Mutational analysis of a minibinder against a Paracoccus cyclic nucleotide-binding domain

The target is a cyclic nucleotide-binding domain-containing protein from Paracoccus.

Target sequence: MSHRLTELHRRIAGQSRLFAGLPAGMTDRLLDSAQVLRLARGQALFHQGDPATAIHIMAEGWVKLYRIAPNGAEAVVGVMTRGQSFGEPIALRRADYPVSAEASTASEVVALPAQAFAEPAASRFPEAASSILWRPSCTCKALASRSSS

Starting binder sequence: SSEEFRFIKEAVEPQLKIMEEKGVKPTEENIEAYVEFVIEMYGLDPNNKEEFKKIGLEVLEKFKKENSQ

Computed backbone of the complex, before any changes:
Amino acid sequence: MSHRLTELHRRIAGQSRLFAGLPAGMTDRLLDSAQVLRLARGQALFHQGDPATAIHIMAEGWVKLYRIAPNGAEAVVGVMTRGQSFGEPIALRRADYPVSAEASTASEVVALPAQAFAEPAASRFPEAASSILWRPSCTCKALASRSSS
Amino acid sequence: SSEEFRFIKEAVEPQLKIMEEKGVKPTEENIEAYVEFVIEMYGLDPNNKEEFKKIGLEVLEKFKKENSQ
């Protein structure tokens, strides 16, 4: 069993907006810390309430996001597909996942330990630690780099 | 803020398209839950939660009208 990223995994994950604006070579160094998780259809990636310790990037397949209401009812929240990243702001705050994630098809997910991402970014670009919490509508690190303002 | 409101629109619109493609029928409850997920996962201002939900539901309504023909 191999958790090592292939070149295809690295290409797909490296195109994520999560890495936009990082210095040359930093994306590769961060991906060196990552593992690939292989999920069968129906297998959970994480459960609602689990501590968030990794940033996830879809490399293959589909993941369904859902919540369980206090009364036990399940509600689909959304779906994540190839190239999308999720969990970065929650993992960096060390919060709990607000939804469950389950593979809808056989899937491959790049898992990047959040600590690996926060430390290099903080040490090289103090304002870039804020940029890890990027909003999808923000296409550049300028909004994240305004953390002092 | 207006950027966060735009962000909600940009998050909900493609999600509805993906849901349709995957046979996941969107409901008001789904979209409200997705908006809450977006607020929490991307660190939007929770004081605007109800307005964010309203925007998400407006996007859903527009989507349903465009697909009711």

All structures and binding outcomes described here are computational predictions, not measurements.

The mutation Q15F replaces a glutamine in the binder's first helix that lies against target G78 and hydrogen-bonds to the backbone of V79. Predicted recognition of the target is poorer, and the starting design remains the parent. The variant cannot be placed reliably on the target. Phenylalanine has no polar group to offer the strand backbone, so the lost hydrogen bond is a plausible cause, as is the added bulk.

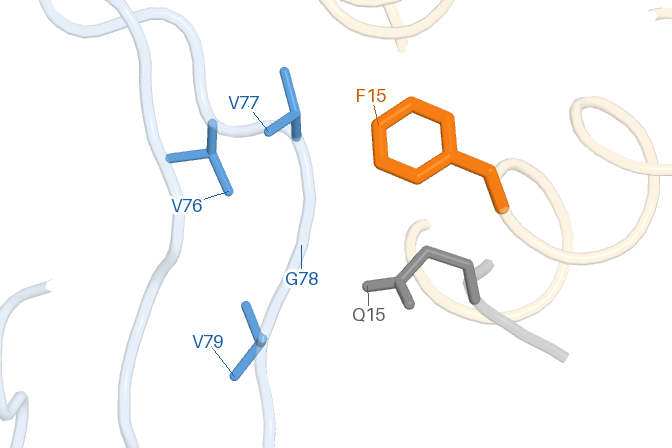
Q15F beside target V76 to V79, with the old side chain in gray, the new one in orange and target residues in blue. These views use one predicted model apiece and draw its polar contacts as dashes; the text counts only contacts that most of the models share.

Y42K alters a tyrosine in the second helix that rests on target P89. Modelled engagement is comparable to that of the parent, which is kept. The binder repositions, and the lysine forms a salt bridge with target E88, which may compensate for the lost ring contact.

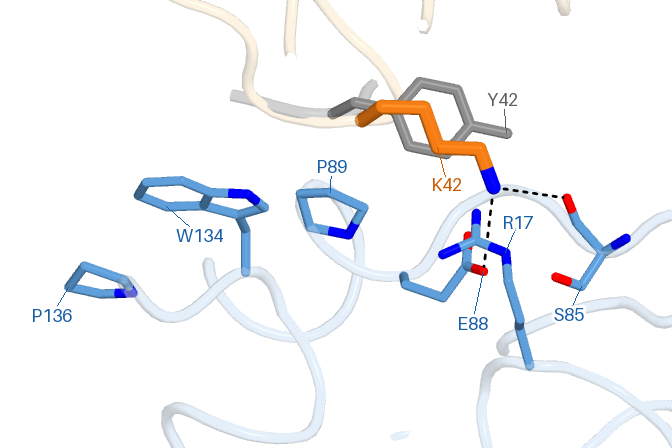
Y42K with target E88, P89, W134 and P136.

Y34W and G43E are made together. In the parent, Y34 of the second helix covers target V77 and G78, while the loop residue G43 only grazes target R93. The variant shows a predicted gain in affinity and becomes the parent. The larger tryptophan also reaches target M80, and the glutamate lies along R93 and forms a salt bridge with it. As the binder resettles, its Q15, A33 and F37 gain packing against target V79, V77 and P98, respectively, while its M41 leaves P98. Wider nonpolar coverage and charge pairing could both contribute.

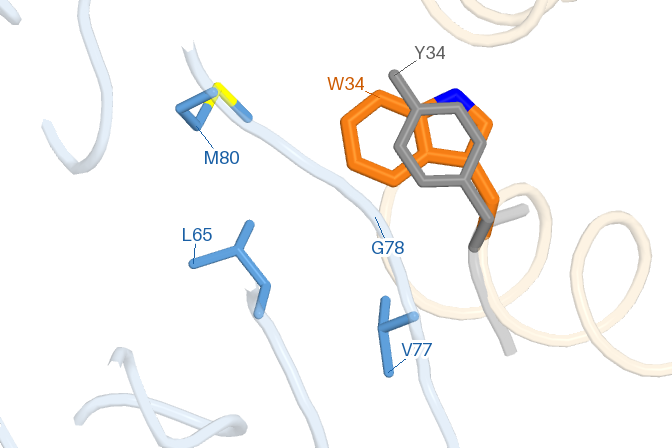
Y34W with target L65, V77, G78 and M80.

K22A shortens a first-helix lysine that leans on target W62. Recognition is predicted to be intact, and the parent is unchanged. Alanine still meets W62, and binder I18 and E21 gain contact with that ring as binder V24 loses it. I18 also reaches target Q84, while Q15 gives up its packing against V79. The lysine's length and charge appear dispensable.

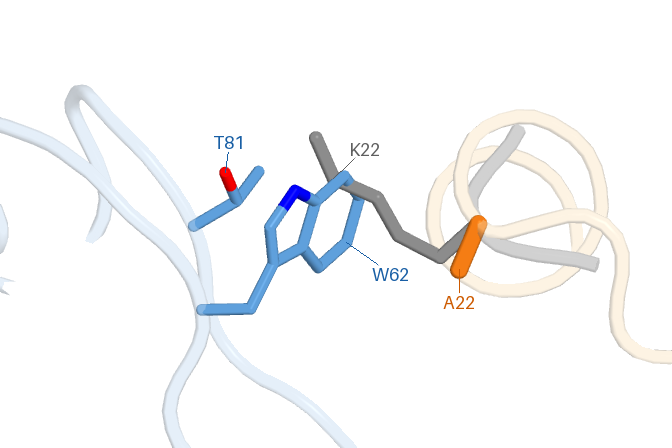
K22A with target W62 and T81.

The next variant combines F7A, M19F, Y42L and E43D. Binder F7 sits against target P136, T139 and C140, M19 brushes the V77 to V79 strand, Y42 rests on P89, and E43 pairs with R93. Computed engagement falls sharply, and the mutations are discarded. No dependable binding arrangement emerges. Removing aromatic surface, crowding the strand and shortening the acid could each be responsible.

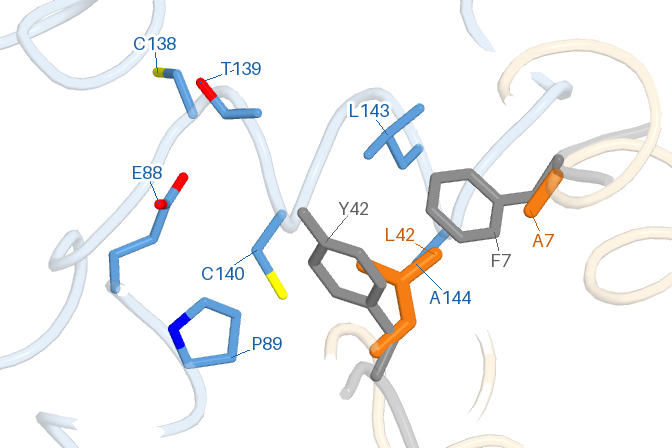
Y42L and F7A with target E88, P89, T139, C140 and L143.

E3Q neutralizes a glutamate near the binder's amino terminus that makes only marginal contact with target L143. The prediction is a loss in affinity, so the parent stands. Q3 has no persistent partner, and binder E40 loses its contact with target P98. These small changes do not readily explain the result, although negative charge may be useful against an arginine-rich surface.

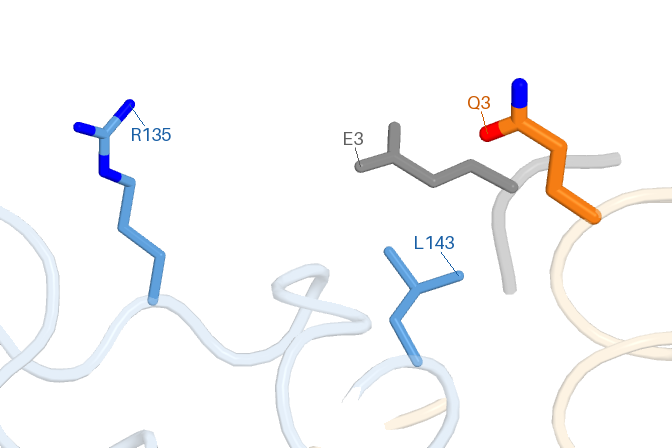
E3Q with target R135 and L143.

K22I places isoleucine at the binder position that leans on target W62. Predicted recognition is much poorer, and the mutation is rejected. The model finds no convincing placement for the binder. Since alanine is tolerated, losing the charge is an unlikely cause. More probably, the rigid β-branched side chain fits badly where a small or flexible one is accommodated.

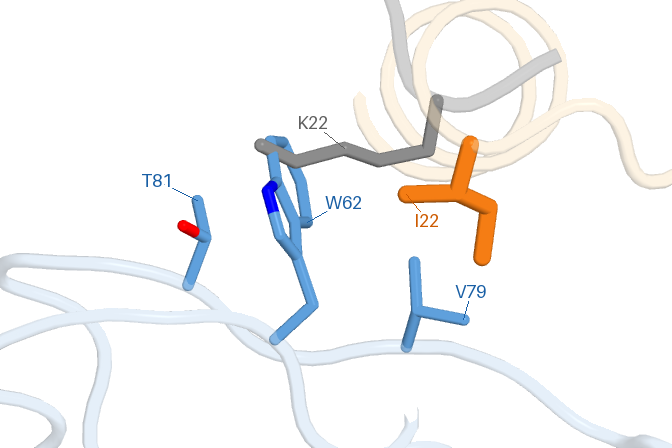
K22I with target W62, V79 and T81.

R6Y changes a first-helix arginine that has no consistent contact with the target. Modelled engagement stays at about the level of the parent, which is retained. The tyrosine finds no partner either, as expected of a peripheral position.

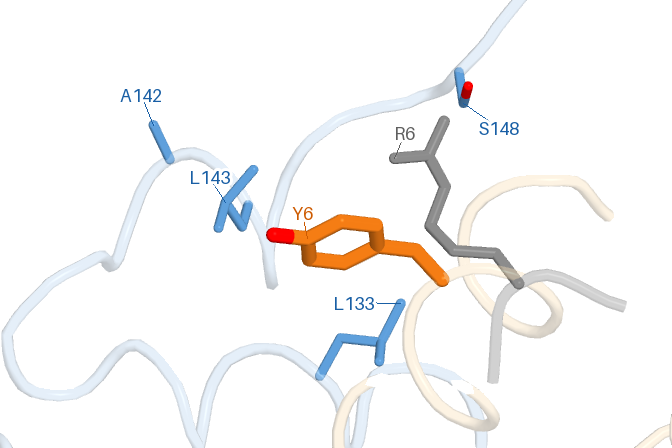
R6Y with target L133, A142, L143 and S148.

E3T and E10D shorten first-helix glutamates that skim target L143 and T139, respectively. Computed affinity declines, and neither is kept. Both new side chains lack lasting contacts, the binder moves, and its E40 again leaves target P98. The shared result with E3Q suggests that E3 matters, though threonine and aspartate also favor helix formation less than glutamate does.

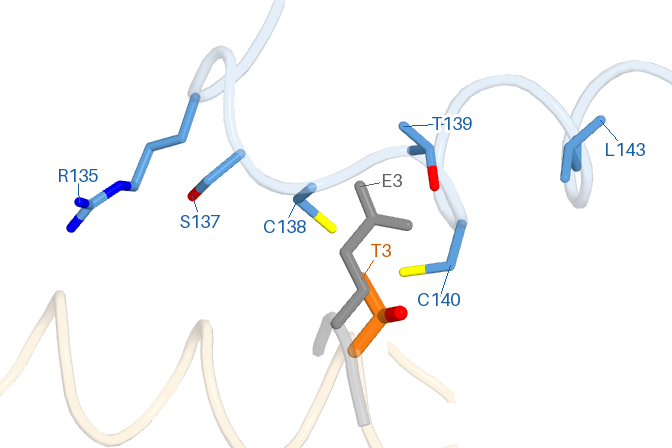
E3T with target R135, T139 and L143.

F37Y adds a hydroxyl to a second-helix ring that sits among target L65, V77, P98 and V99. Predicted recognition is much better, and this variant becomes the parent. The tyrosine keeps the same nonpolar partners, while the binder adjusts and its Y42 gains contact with target W134. The hydroxyl may suit the polar rim of the patch, but no new hydrogen bond is identified, and the contacts do not account for the size of the gain.

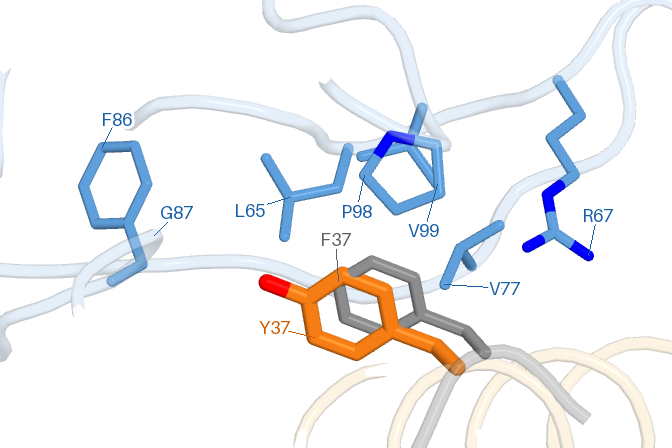
F37Y with target L65, R67, V77, P98 and V99.

K22Q is paired with E43G. Binder K22 lies against target W62, and E43 now forms salt bridges with both R93 and R135. Modelled engagement is greatly reduced, and the parent is kept. Glutamine maintains the W62 contact, but glycine loses the arginines and only brushes target W134. Binder I18 and Y42 part from T81 and W134, although M41 gains target G87. The missing salt bridges are the likeliest cause, but K22Q may share the responsibility.

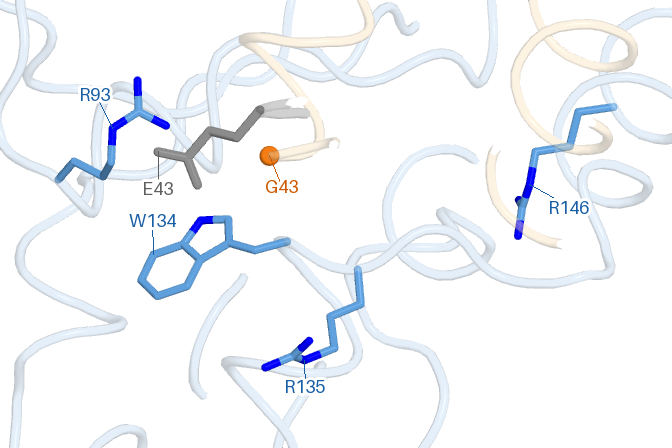
E43G with target R93, W134, R135 and R146.

A33P, M41G, Y42L and D45N alter the second helix and the following loop. Binder A33 touches target V77, M41 fills the space by P89, I90 and P98, Y42 contacts P89 and W134, and D45 has no regular partner. The variant shows a large predicted loss in affinity and is dropped. P33 still meets V77, but G41 retains only the backbone hydrogen bond to R93, and L42 merely grazes S137. The binder is displaced, losing its I18 contact with T81 and its N30 hydrogen bond to V77. Lost packing probably compounds the tendency of proline and glycine to destabilize a helix.

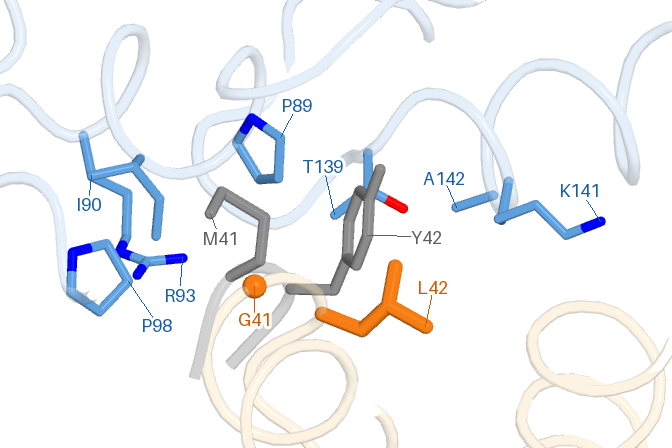
Y42L and M41G with target P89, I90, R93 and P98.

F7E and L44H replace binder residues that rest on target W134 and P136, respectively. Recognition is predicted to be far poorer, and the parent stays. E7 makes only glancing contact with C138 and T139, and H44 has no stable partner. The binder also shifts, separating I18 from target T81, and N30 and A33 from target V77. Polar side chains seem ill suited to this nonpolar patch, though the two effects cannot be separated.

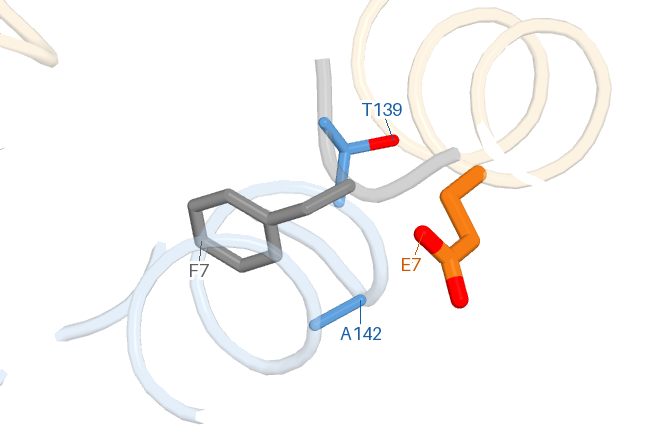
F7E with target T139 and A142, the old binder being superimposed on the new pose.

S2Y and W34Y change a serine with no sustained target contact and the tryptophan spanning target V77, G78 and M80. Computed engagement is reduced, so neither is carried forward. Y2 remains unengaged, Y34 reaches only V77, and Y42 loses target W134 as the binder moves. The smaller footprint at position 34 is the more likely cause, consistent with the earlier gain that included Y34W.

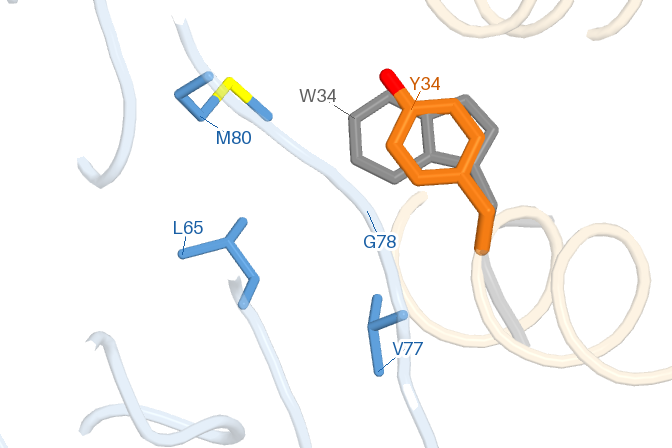
W34Y with target L65, V77, G78 and M80.

E36D and E43G both affect binder salt bridges, those of E36 with target R67 and of E43 with R93 and R135. Predicted affinity is lower, and the parent is retained. The shorter aspartate scarcely reaches R67, glycine has no lasting contact, and the repositioned binder loses the contact between its Y42 and target W134. Both variants containing E43G fare worse, which supports a role for that glutamate without isolating it.

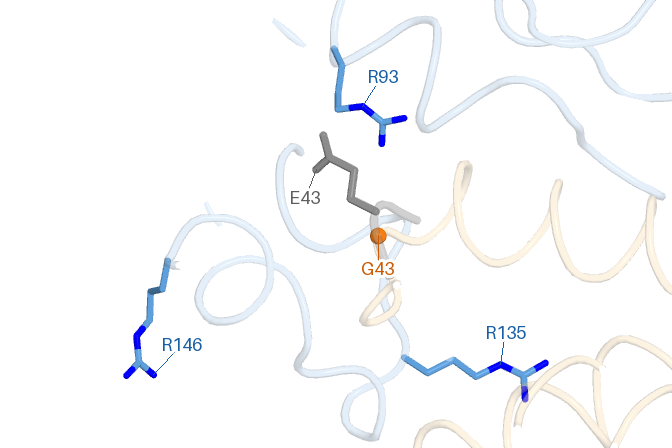
E43G with target R93, R135 and R146.

P14R, I18L, M19K and K22A remodel the first helix. Binder P14 has no steady partner, I18 contacts target V79 and T81, M19 skims G78, and K22 leans on W62. Predicted recognition is better, and all four mutations enter the parent. L18 now lies against W62 and Q84, A22 and E21 also meet W62, and K19 hydrogen-bonds to the backbone of V77. In the altered orientation, binder N30 loses its hydrogen bonds to V76 and V77, Y42 leaves W134, and R14 approaches the like-charged target R17. Better packing around W62, the lysine's hydrogen bond and removal of a helical proline may outweigh these costs. K22A alone made little difference in an earlier parent.

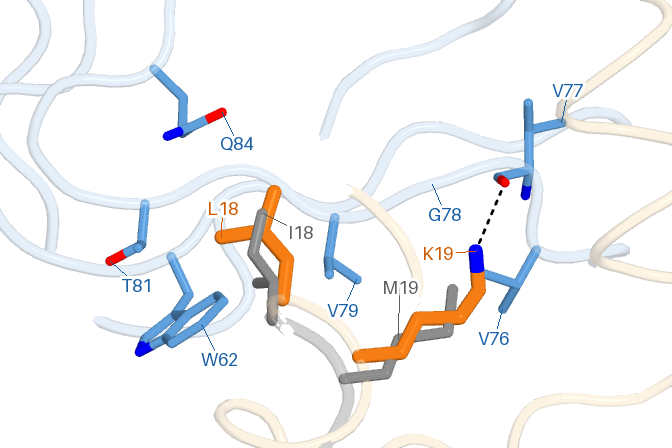
I18L and M19K with target W62, V77, V79, T81 and Q84.

E40P replaces a second-helix glutamate that pairs with target R67, rests on P98 and makes a backbone hydrogen bond to R93. Modelled engagement is weaker, and the mutation is not adopted. Proline keeps only the backbone bond, and the binder shifts enough to break the link between its K19 and target V77. The lost side-chain contacts and a distorted helix are both plausible causes.

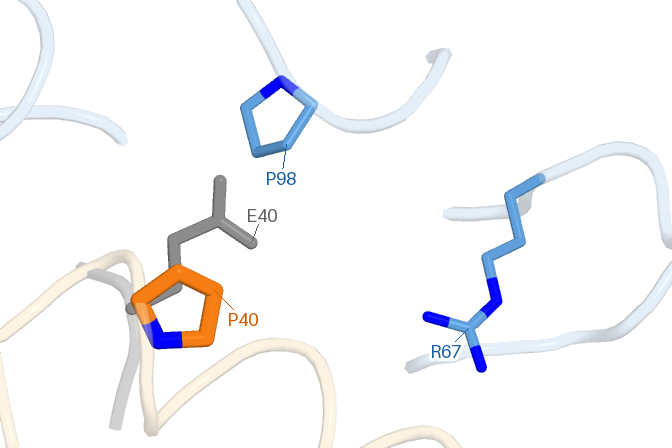
E40P with target R67 and P98.

A11K lengthens a first-helix residue that makes no regular contact with the target. Predicted affinity is essentially unchanged, and the parent is kept. The binder moves, but the lysine gains no partner and probably faces solvent.

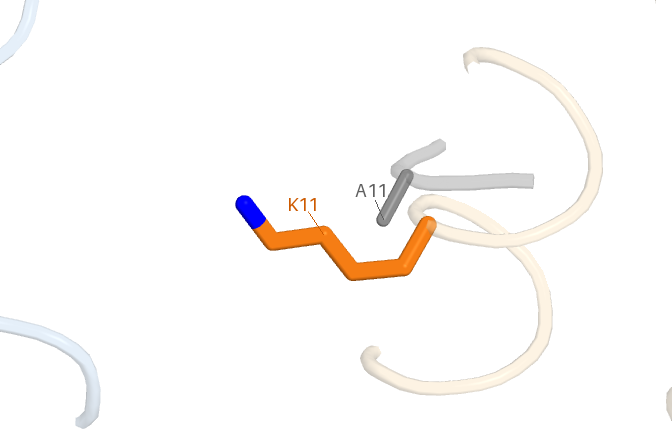
A11K, with no target residue close enough to be drawn.

The best design overall carries P14R, I18L, M19K, K22A, Y34W, F37Y and G43E. It is predicted to bind far better than the starting design, and its interface is modelled with confidence.

Final binder sequence: SSEEFRFIKEAVERQLKLKEEAGVKPTEENIEAWVEYVIEMYELDPNNKEEFKKIGLEVLEKFKKENSQ

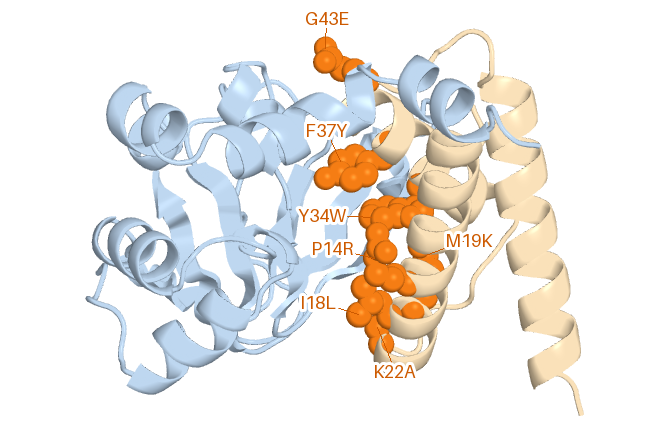
The final complex, with the target in pale blue, the binder in pale orange and side chains that differ from the start as orange spheres.

Taken together, the predictions favor a binder that covers the target's nonpolar strand surface with large aromatic side chains. Tyrosine at binder position 37, among target L65, V77, P98 and V99, gives the clearest single gain, and tryptophan at 34 extends coverage to M80. Binder M41 supplies nonpolar bulk against P89, I90 and P98, while position 42 accepts tyrosine or, in the starting design, a lysine that pairs with E88. Along the exposed backbone of target V77 to V79, the favored residues are hydrogen-bonding ones such as binder Q15 and K19. Target W62 is suited by leucine at 18 with alanine at 22, and target R67 and R93 by full-length glutamates at 40 and 43.

The predictions disfavor phenylalanine at binder position 15, isoleucine at 22, proline or glycine in the second helix, and replacement of E3. On evidence from combined mutations, they also argue against shortening the acids at 36 and 43 or making F7 and L44 polar. Positions 6 and 11 tolerate the substitutions tried, with no predicted benefit.